Nanobody variants against an aromatic-ring-hydroxylating dioxygenase beta subunit

Bacterial target sequence: MIKREIAEDFLYMEARLIDQRKFCDWLELFTKDGIYWLPINENSKPKDHLSLIYDDDLRRRERIRRLELSPPSQAPFSSTLHVVSNVEVEAGDDDHDVVLHSVQMVYEIRGGDDRQFELGDARIFAARAEHRLRLHDTNWKIVLKRMVLLNRHIPIPNLTFII

Starting nanobody: QVQLQESGGGLVQAGGSLKLSCTASGLEIIRYTMGWFRQIARKKREFVASIMSIVGSTNYLDSVKGRFIISRDDAKNTLYLQMNSLKPEDTAVYYCAAKRLGYPEIKEEEVDYWGQGTQVTVSS

Structure prediction before any mutation:
């Protein structure tokens, strides 16, 4: 069982890694069998094909590779700012599992270059977040990052950043 | 008050092993990225190894990879450095370091708390 303070430290660290585009470090937060999942429906099961994102290790690494390459067809790239709140910690299935709940607001601006003032408006994504962590030895890593977007039923173009 | 107290240094023959310890008080090491730096005579301290807060991801100086193993015991609030296959060039004062906020790497200028250092001498 993790204290709420440590859960907050973890979630804030994850947010910093993403927002600073330290994506290789973000990948290291996951177990090899970890899943990054944005379901369409709050009640969706992992094998449903109605997910915005359902990444195993291979797909997560490929997604990051695309984000780190030279600005391609999605230029300019996105800048994000994650706000993490309402952190709650619940016991998982056993002593080696814990579930972190949070509410996250993600501000996203395409462009990423502060020298260009007339870029498009910020997009705001609100989500309920679930991070299931597994303890291996003394280290906690993500087995599941599940983000349920408030606006998940509306077509969301260009999810080419990490939530 | 935060204190980092190293122990386990000493004299060892080349090819030998030592295990350094760093016991912390006034902070919980799981909440910090913990690391080891070393200072070879009259040089700046150089990074040796780090272990990331909570997640436990490790980073190593290239010249010590495969020989040194960083670890921590959260219950004892103690950081370790197992040093194997020691070489004379590993002779240095080794410092325990703690950095607030869970970043994967530690730069010397970013360290919030330092230990007093422990001498490791590797004879040829």
């Amino acid at each position: 069982m993790i204290k709420r303070e440590i859960a907050e430290d973890f979630l804030y660290m994850e947010a910093r890694l993403i927002d600073q585009r330290k994506f290789c470090d973000w990948l290291e937060l996951f177990t090899k069998d970890g899943i990054y999942w944005l379901p369409i429906n709050e009640n969706s099961k992992p094998k449903d094909h109605l997910s915005l994102i359902y990444d195993d290790d291979l797909r997560r690494r490929e997604r990051i590779r695309r984000l780190e390459l030279s600005p391609p067809s999605q230029a300019p790239f996105s800048s994000t700012l994650h706000v993490v709140s309402n952190v709650e910690v619940e016991a998982g299935d056993d002593d080696h599992d814990v579930v972190l709940h949070s509410v996250q607001m993600v501000y996203e601006i395409r462009g990423g270059d502060d020298r260009q003032f007339e870029l498009g408006d910020a997009r705001i994504f609100a989500a309920r977040a679930e991070h299931r962590l597994r303890l291996h030895d003394t280290n906690w890593k993500i087995v599941l990052k599940r983000m349920v977007l408030l606006n998940r039923h509306i077509p969301i173009p260009n999810l080419t950043f990490i939530i | 008050q935060v204190q980092l107290q190293e122990s386990g240094g000493g004299l060892v023959q080349a090819g030998g092993s030592l295990k350094l310890s760093c016991t912390a008080s006034g902070l919980e090491i799981i909440r910090y990225t913990m690391g080891w730096f070393r200072q070879i005579a009259r040089k700046k301290r150089e990074f040796v190894a780090s272990i990331m807060s909570i997640v436990g991801s490790t980073n190593y100086l290239d010249s010590v990879k495969g020989r040194f193993i960083i670890s921590r015991d959260d219950a004892k609030n103690t950081l370790y450095l197992q040093m194997n296959s020691l070489k004379p060039e590993d002779t240095a004062v080794y410092y325990c370091a703690a950095k607030r906020l869970g970043y994967p790497e530690i730069k010397e200028e970013e360290v919030d708390y330092w230990g007093q250092g422990t001498q490791v001498t590797v004879s040829s």

Numbering runs sequentially along each chain. All structures and binding effects are computed, and none has been tested experimentally.

The starting design sits against a largely helical face of the target. In CDR1, Glu28 and Arg31 form salt bridges with target Lys3 and Asp9. In CDR2, Met52, Ile54 and Val55 cover a mostly hydrophobic patch including target Ile6, Phe10, Met13 and Leu29, and Ile54 hydrogen-bonds backbone to backbone with target Trp140. In CDR3, Leu101, Tyr103 and Pro104 lie along target Arg16, Leu17, Gln20 and Asp25. This design is the first lead, and each variant is built on the current lead.

1. Glu28Tyr/Leu101Gln/Gly102Asp is predicted to bind much more weakly than the current lead. The edits remove the charge that pairs with target Lys3 and put polar groups near target Arg16 and Met13. No reliable binding mode emerges, and the three effects cannot be separated.

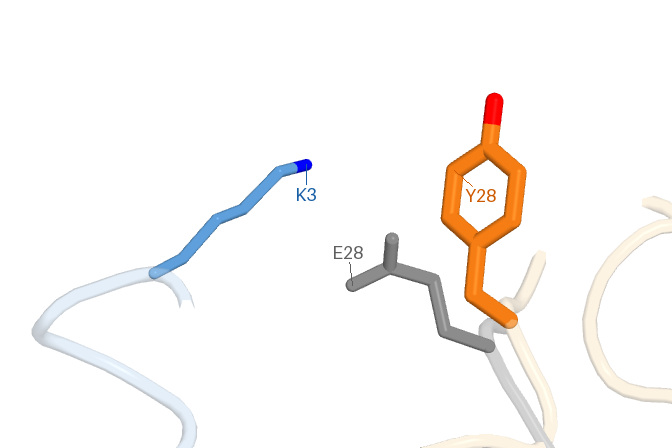
Glu28Tyr overlaid on the earlier pose near target Lys3, with the old side chain gray, the new one orange and target residues blue. Only one of the repeated predictions is pictured each time, with dashes for its possible hydrogen bonds; the description keeps to bonds found in a majority of the models.

2. The Gly102Pro variant's predicted affinity sinks below the current lead's. Glycine only grazes target Met13 and Arg16, while proline rests against Met13. The added contact brings no benefit, perhaps because the ring also constrains the loop.

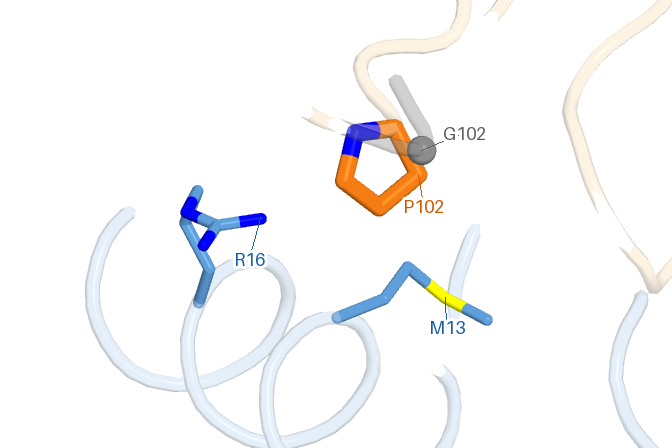
Gly102Pro with target Met13 and Arg16.

3. Val111Ala gives a binder predicted to be comparable to the current lead. Neither side chain at this CDR3 position makes lasting contact with the target, which fits the neutral result. The edit is not kept.

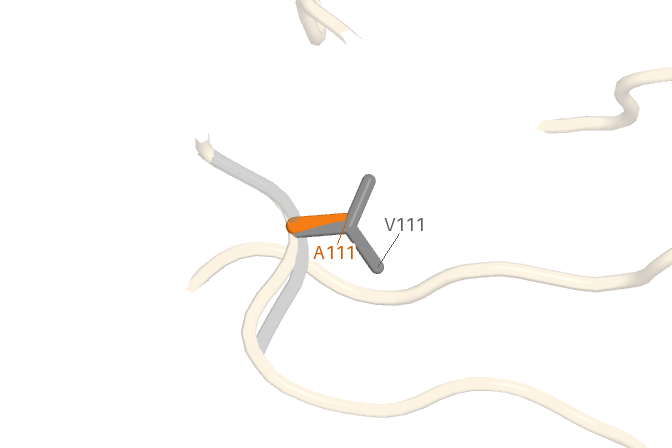
Val111Ala, with no target residue close enough to draw.

4. For Val55Phe, modeled binding is far weaker than the current lead's. Valine fits among target Phe10, Leu29 and Lys141, whereas the phenylalanine variant has no dependable placement. The space probably cannot take an aromatic ring.

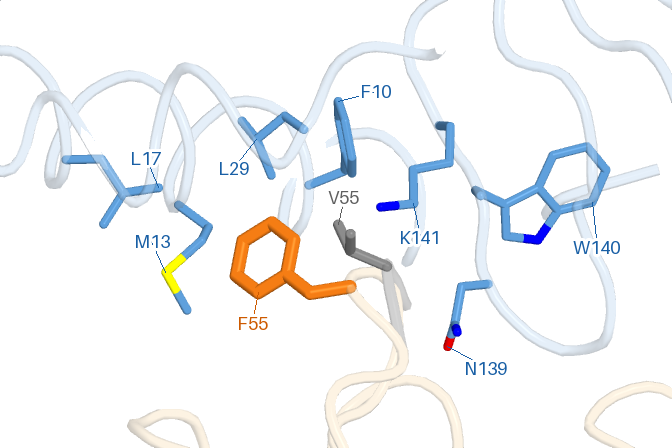
Val55Phe with target residues including Phe10, Leu29 and Lys141.

5. Arg31Val is expected to lower affinity relative to the current lead. Arginine lies against target Ile6 and pairs with Asp9. Valine cannot form that salt bridge, and the nanobody adopts a different pose, with Val31 against target Lys22 and Asp25. The arginine may help set the orientation.

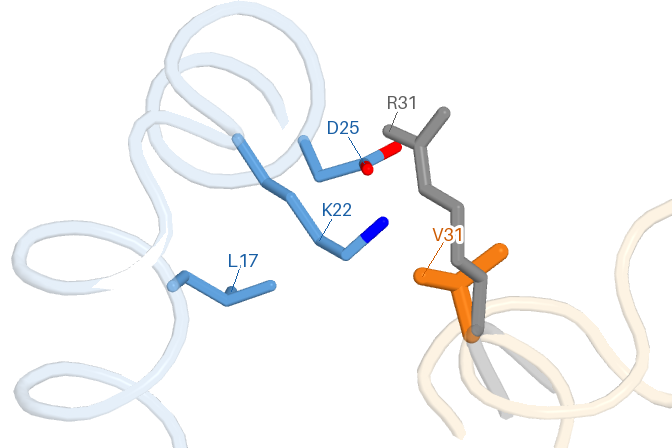
Arg31Val with target Leu17, Lys22 and Asp25, the old binder overlaid on the new pose.

6. Pro104Thr yields a stronger predicted binder and becomes the current lead. Proline touches target Leu17 and Asp25 but cannot donate a hydrogen bond. Threonine bonds to Asp25 through both backbone and side chain, a plausible source of the gain. Binder Tyr103 also reaches target Leu17, and framework Arg72 bonds to target Asn139.

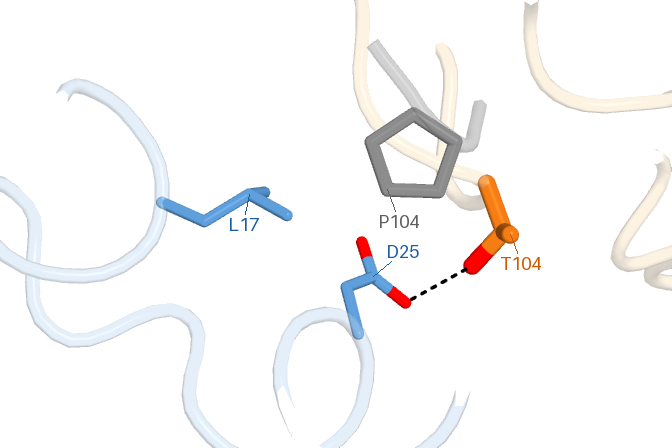
Pro104Thr with target Leu17 and Asp25.

7. Ser53Tyr/Val55Ile/Tyr103Asn has much weaker computed binding than the current lead. Tyr53 and Ile55 add contacts, both engaging target Met13. However, Asn103 only skims the surface that tyrosine covered, from target Leu17 to Lys22, and binder Ile54 loses its backbone bond to target Trp140. Either loss could matter, and no single edit can be blamed.

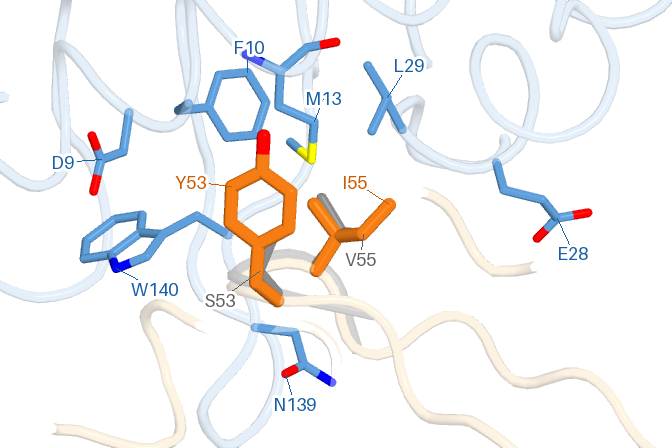
Val55Ile and Ser53Tyr with target residues including Asp9, Phe10, Met13 and Leu29.

8. With Ser53Pro, predicted affinity rises above the current lead's, and the edit is carried forward. Both residues just brush target Met13, so direct contact does not explain the gain; proline may steady CDR2. Binder Gly102 gains a backbone bond to target Arg16, and Val55 trades target Phe10 for Lys141. The salt bridge from binder Glu28 to target Lys3 disappears, suggesting it is dispensable.

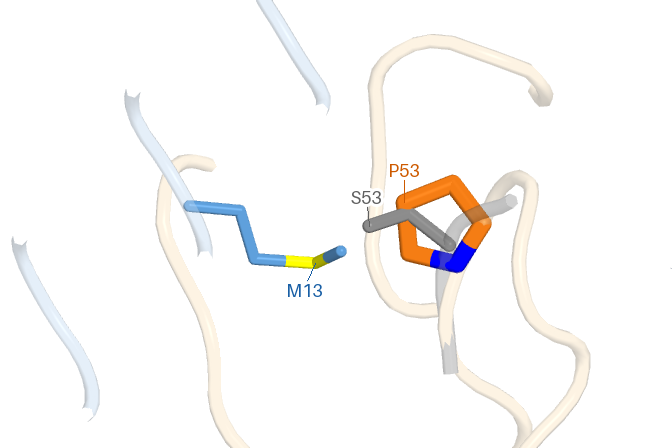
Ser53Pro with target Met13.

9. Ile54Val/Ser57Leu/Tyr103Gln makes a far weaker predicted binder than the current lead. Val54 keeps the backbone bond to target Trp140 but no longer reaches Asp9. Leu57 adds contacts, though it puts a nonpolar group against acidic target Asp25 and Glu28. Gln103 gives up most of tyrosine's contacts. Any of these could contribute.

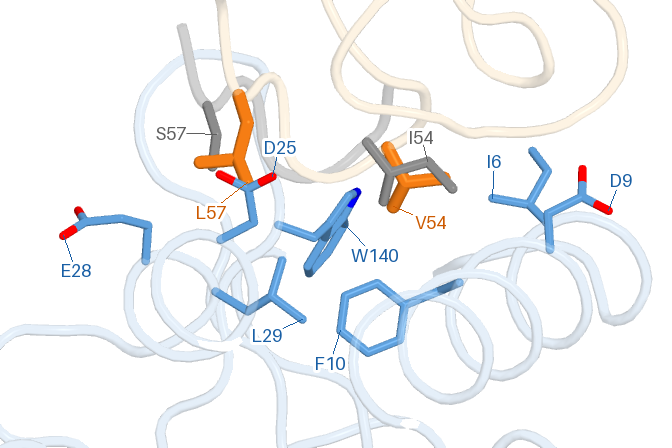
Ile54Val and Ser57Leu with target residues including Asp9, Asp25, Glu28 and Trp140.

10. For Gly102Asp alone, modeled binding is much weaker than the current lead's. Aspartate might seem a natural partner for target Arg16, but it makes no stable contact, and glycine's backbone bond to that residue is lost. Binder Leu101 stops resting on Arg16 and Thr104 loses its backbone bond to target Asp25, suggesting a disturbed loop.

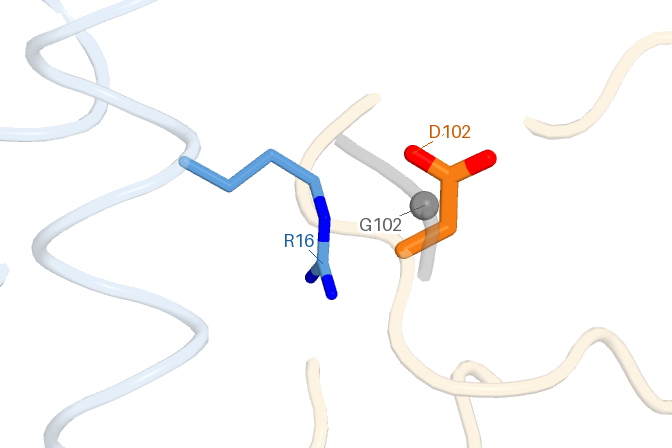
Gly102Asp with target Arg16.

11. Thr104Asp is expected to drop affinity far below the current lead's. A hydroxyl that bonds to target Asp25 gives way to a carboxylate, and the model finds no convincing bound arrangement. Repulsion between the two acids is a likely cause.

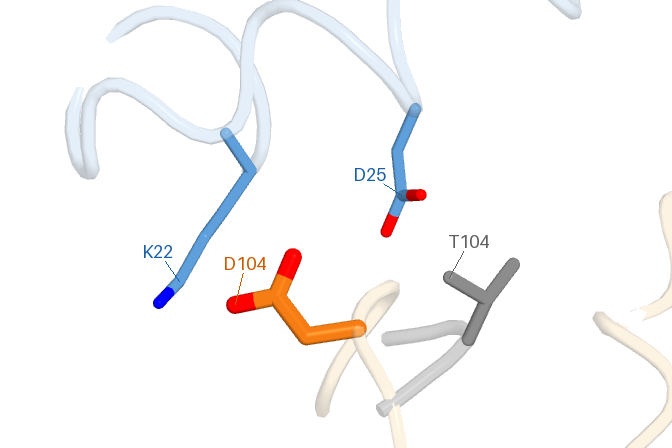
Thr104Asp overlaid on the earlier pose, with target Lys22 and Asp25.

12. Val55Pro/Leu101Pro/Tyr103Lys gives a much weaker predicted binder than the current lead, without a trustworthy pose. The prolines constrain two contact loops, one at a position whose backbone bonds to target Arg16. Lysine replaces a ring with a positive charge near target Arg16 and Lys22. Their individual costs are unresolved.

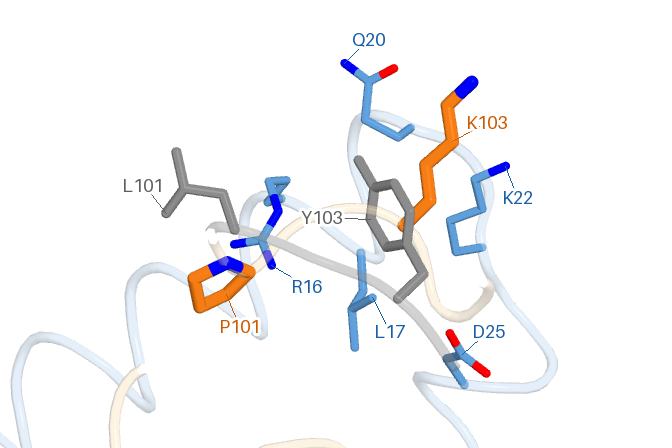
Tyr103Lys and Leu101Pro overlaid on the earlier pose, with target residues including Arg16, Leu17 and Lys22.

13. Lys99Asn/Thr104Leu/Val111Ala has stronger computed binding than the current lead and replaces it. Positions 99 and 111 make no persistent target contact before or after. Leu104 keeps only the backbone bond to target Asp25, so threonine's hydroxyl appears unnecessary. In CDR2, Pro53 settles against target Met13, while Met52 shifts from there to target Glu28. The contacts do not clearly explain the gain, and although Val111Ala was neutral earlier, no edit can be credited alone.

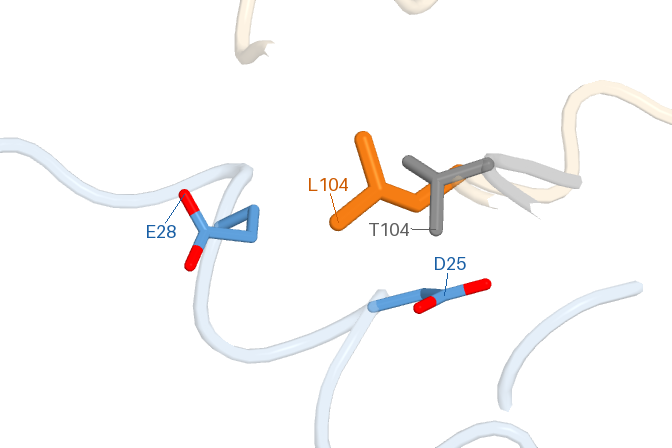
Thr104Leu with target Asp25 and Glu28.

14. The Ile54Phe/Leu101Phe/Tyr103Phe variant's predicted affinity falls below the current lead's. Phe54 reaches target Met13 and keeps only its backbone bond with Trp140. Phe101 preserves leucine's contacts, while Phe103 exchanges target Arg16 for Gln20. Binder Val55 loses target Phe10, and Ser57 loses hydrogen bonds to target Lys141 and the Glu28 backbone, hinting that added bulk displaces CDR2.

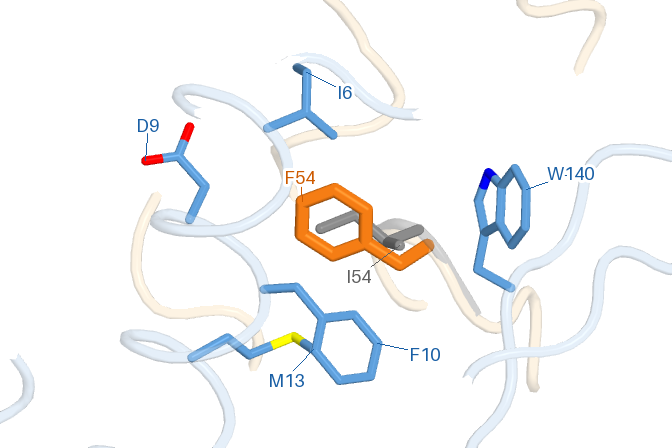
Ile54Phe with target Ile6, Asp9, Phe10, Met13 and Trp140.

15. Ile54Ser yields a weaker predicted binder than the current lead. The backbone bond to target Trp140 survives, but of isoleucine's packing against Ile6, Asp9, Phe10 and Trp140, only the Phe10 contact remains. Binder Ser57 loses the same two bonds. A small polar side chain probably leaves this patch underfilled.

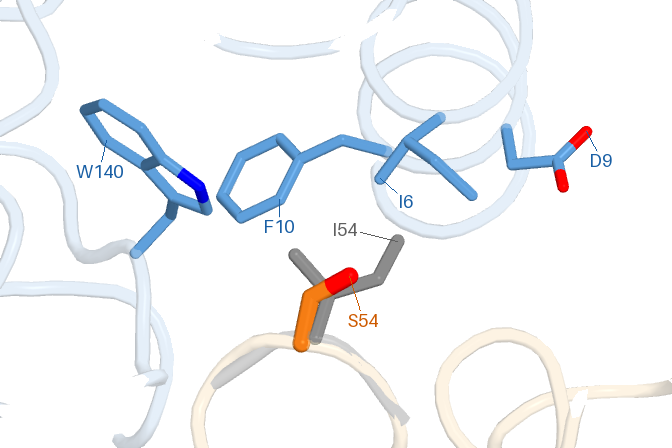
Ile54Ser with target Ile6, Asp9, Phe10 and Trp140.

16. For Gly102Pro on this background, modeled binding is on par with the current lead's, and the edit is not kept. Proline sits against target Met13 and Arg16, where glycine had little contact, but binder Leu101 loses its backbone bond to Arg16. Gains and losses may cancel here. The contrast with variant 2 suggests that proline's cost depends on the surrounding sequence.

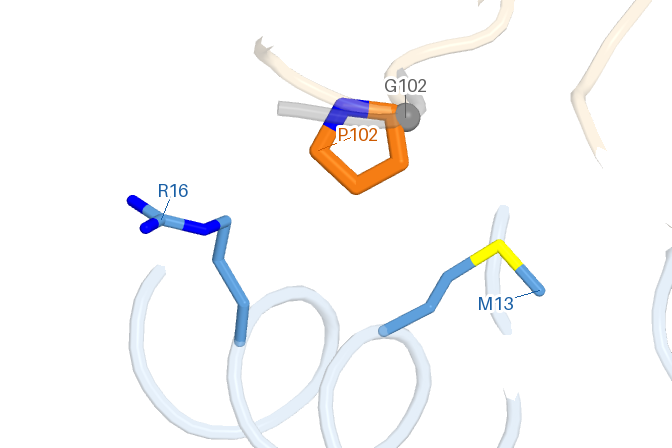
Gly102Pro with target Met13 and Arg16.

17. Gly56Tyr is expected to bring affinity far below the current lead's. Tyrosine leans on target Asn139, which glycine scarcely reaches, but binder Met52 and Ser57 lose interactions with target Glu28. The CDR2 turn may need glycine's small size or backbone freedom.

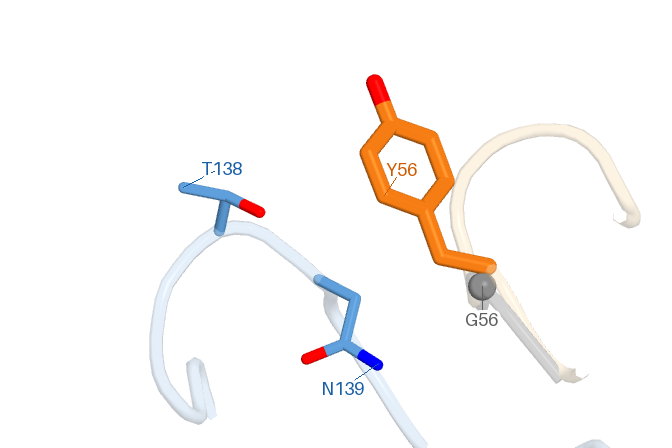
Gly56Tyr with target Thr138 and Asn139.

The best design overall is variant 13, which differs from the start by Ser53Pro/Lys99Asn/Pro104Leu/Val111Ala. It has a confidently modeled interface and is predicted to bind far better than the starting design.

Final sequence: QVQLQESGGGLVQAGGSLKLSCTASGLEIIRYTMGWFRQIARKKREFVASIMPIVGSTNYLDSVKGRFIISRDDAKNTLYLQMNSLKPEDTAVYYCAANRLGYLEIKEEEADYWGQGTQVTVSS

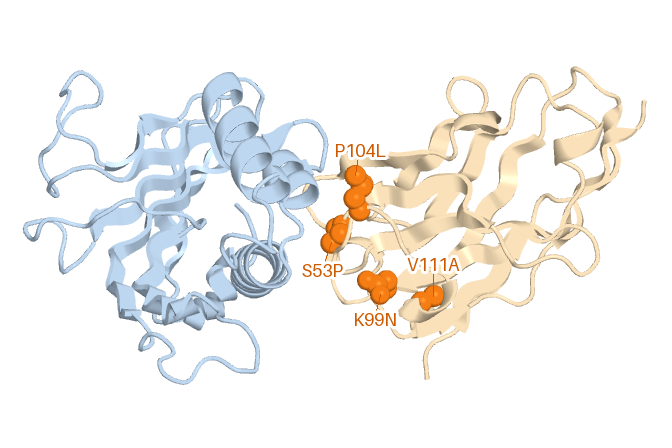
The final complex, with the target pale blue, the binder pale orange and changed side chains as orange spheres.

The predictions favor a compact, nonpolar CDR2 tip: Pro53 beside target Met13, Ile54 against target Ile6 and Phe10 with a backbone bond to Trp140, and Val55 between target Phe10, Leu29 and Lys141. Gly56 follows, and Ser57 supplies hydrogen bonds to target Glu28 and Lys141. In CDR1, they favor positively charged Arg31 facing target Glu5 and Asp9.

In CDR3, they favor an uncharged residue at 104 whose backbone can bond to target Asp25, with glycine at 102. Leu101 and Tyr103 cover target Arg16 and Leu17, though both were changed only alongside other edits. The predictions argue against aspartate at 102 or 104, aromatic bulk at 55 or 56, serine at 54, and trading away the arginine at 31.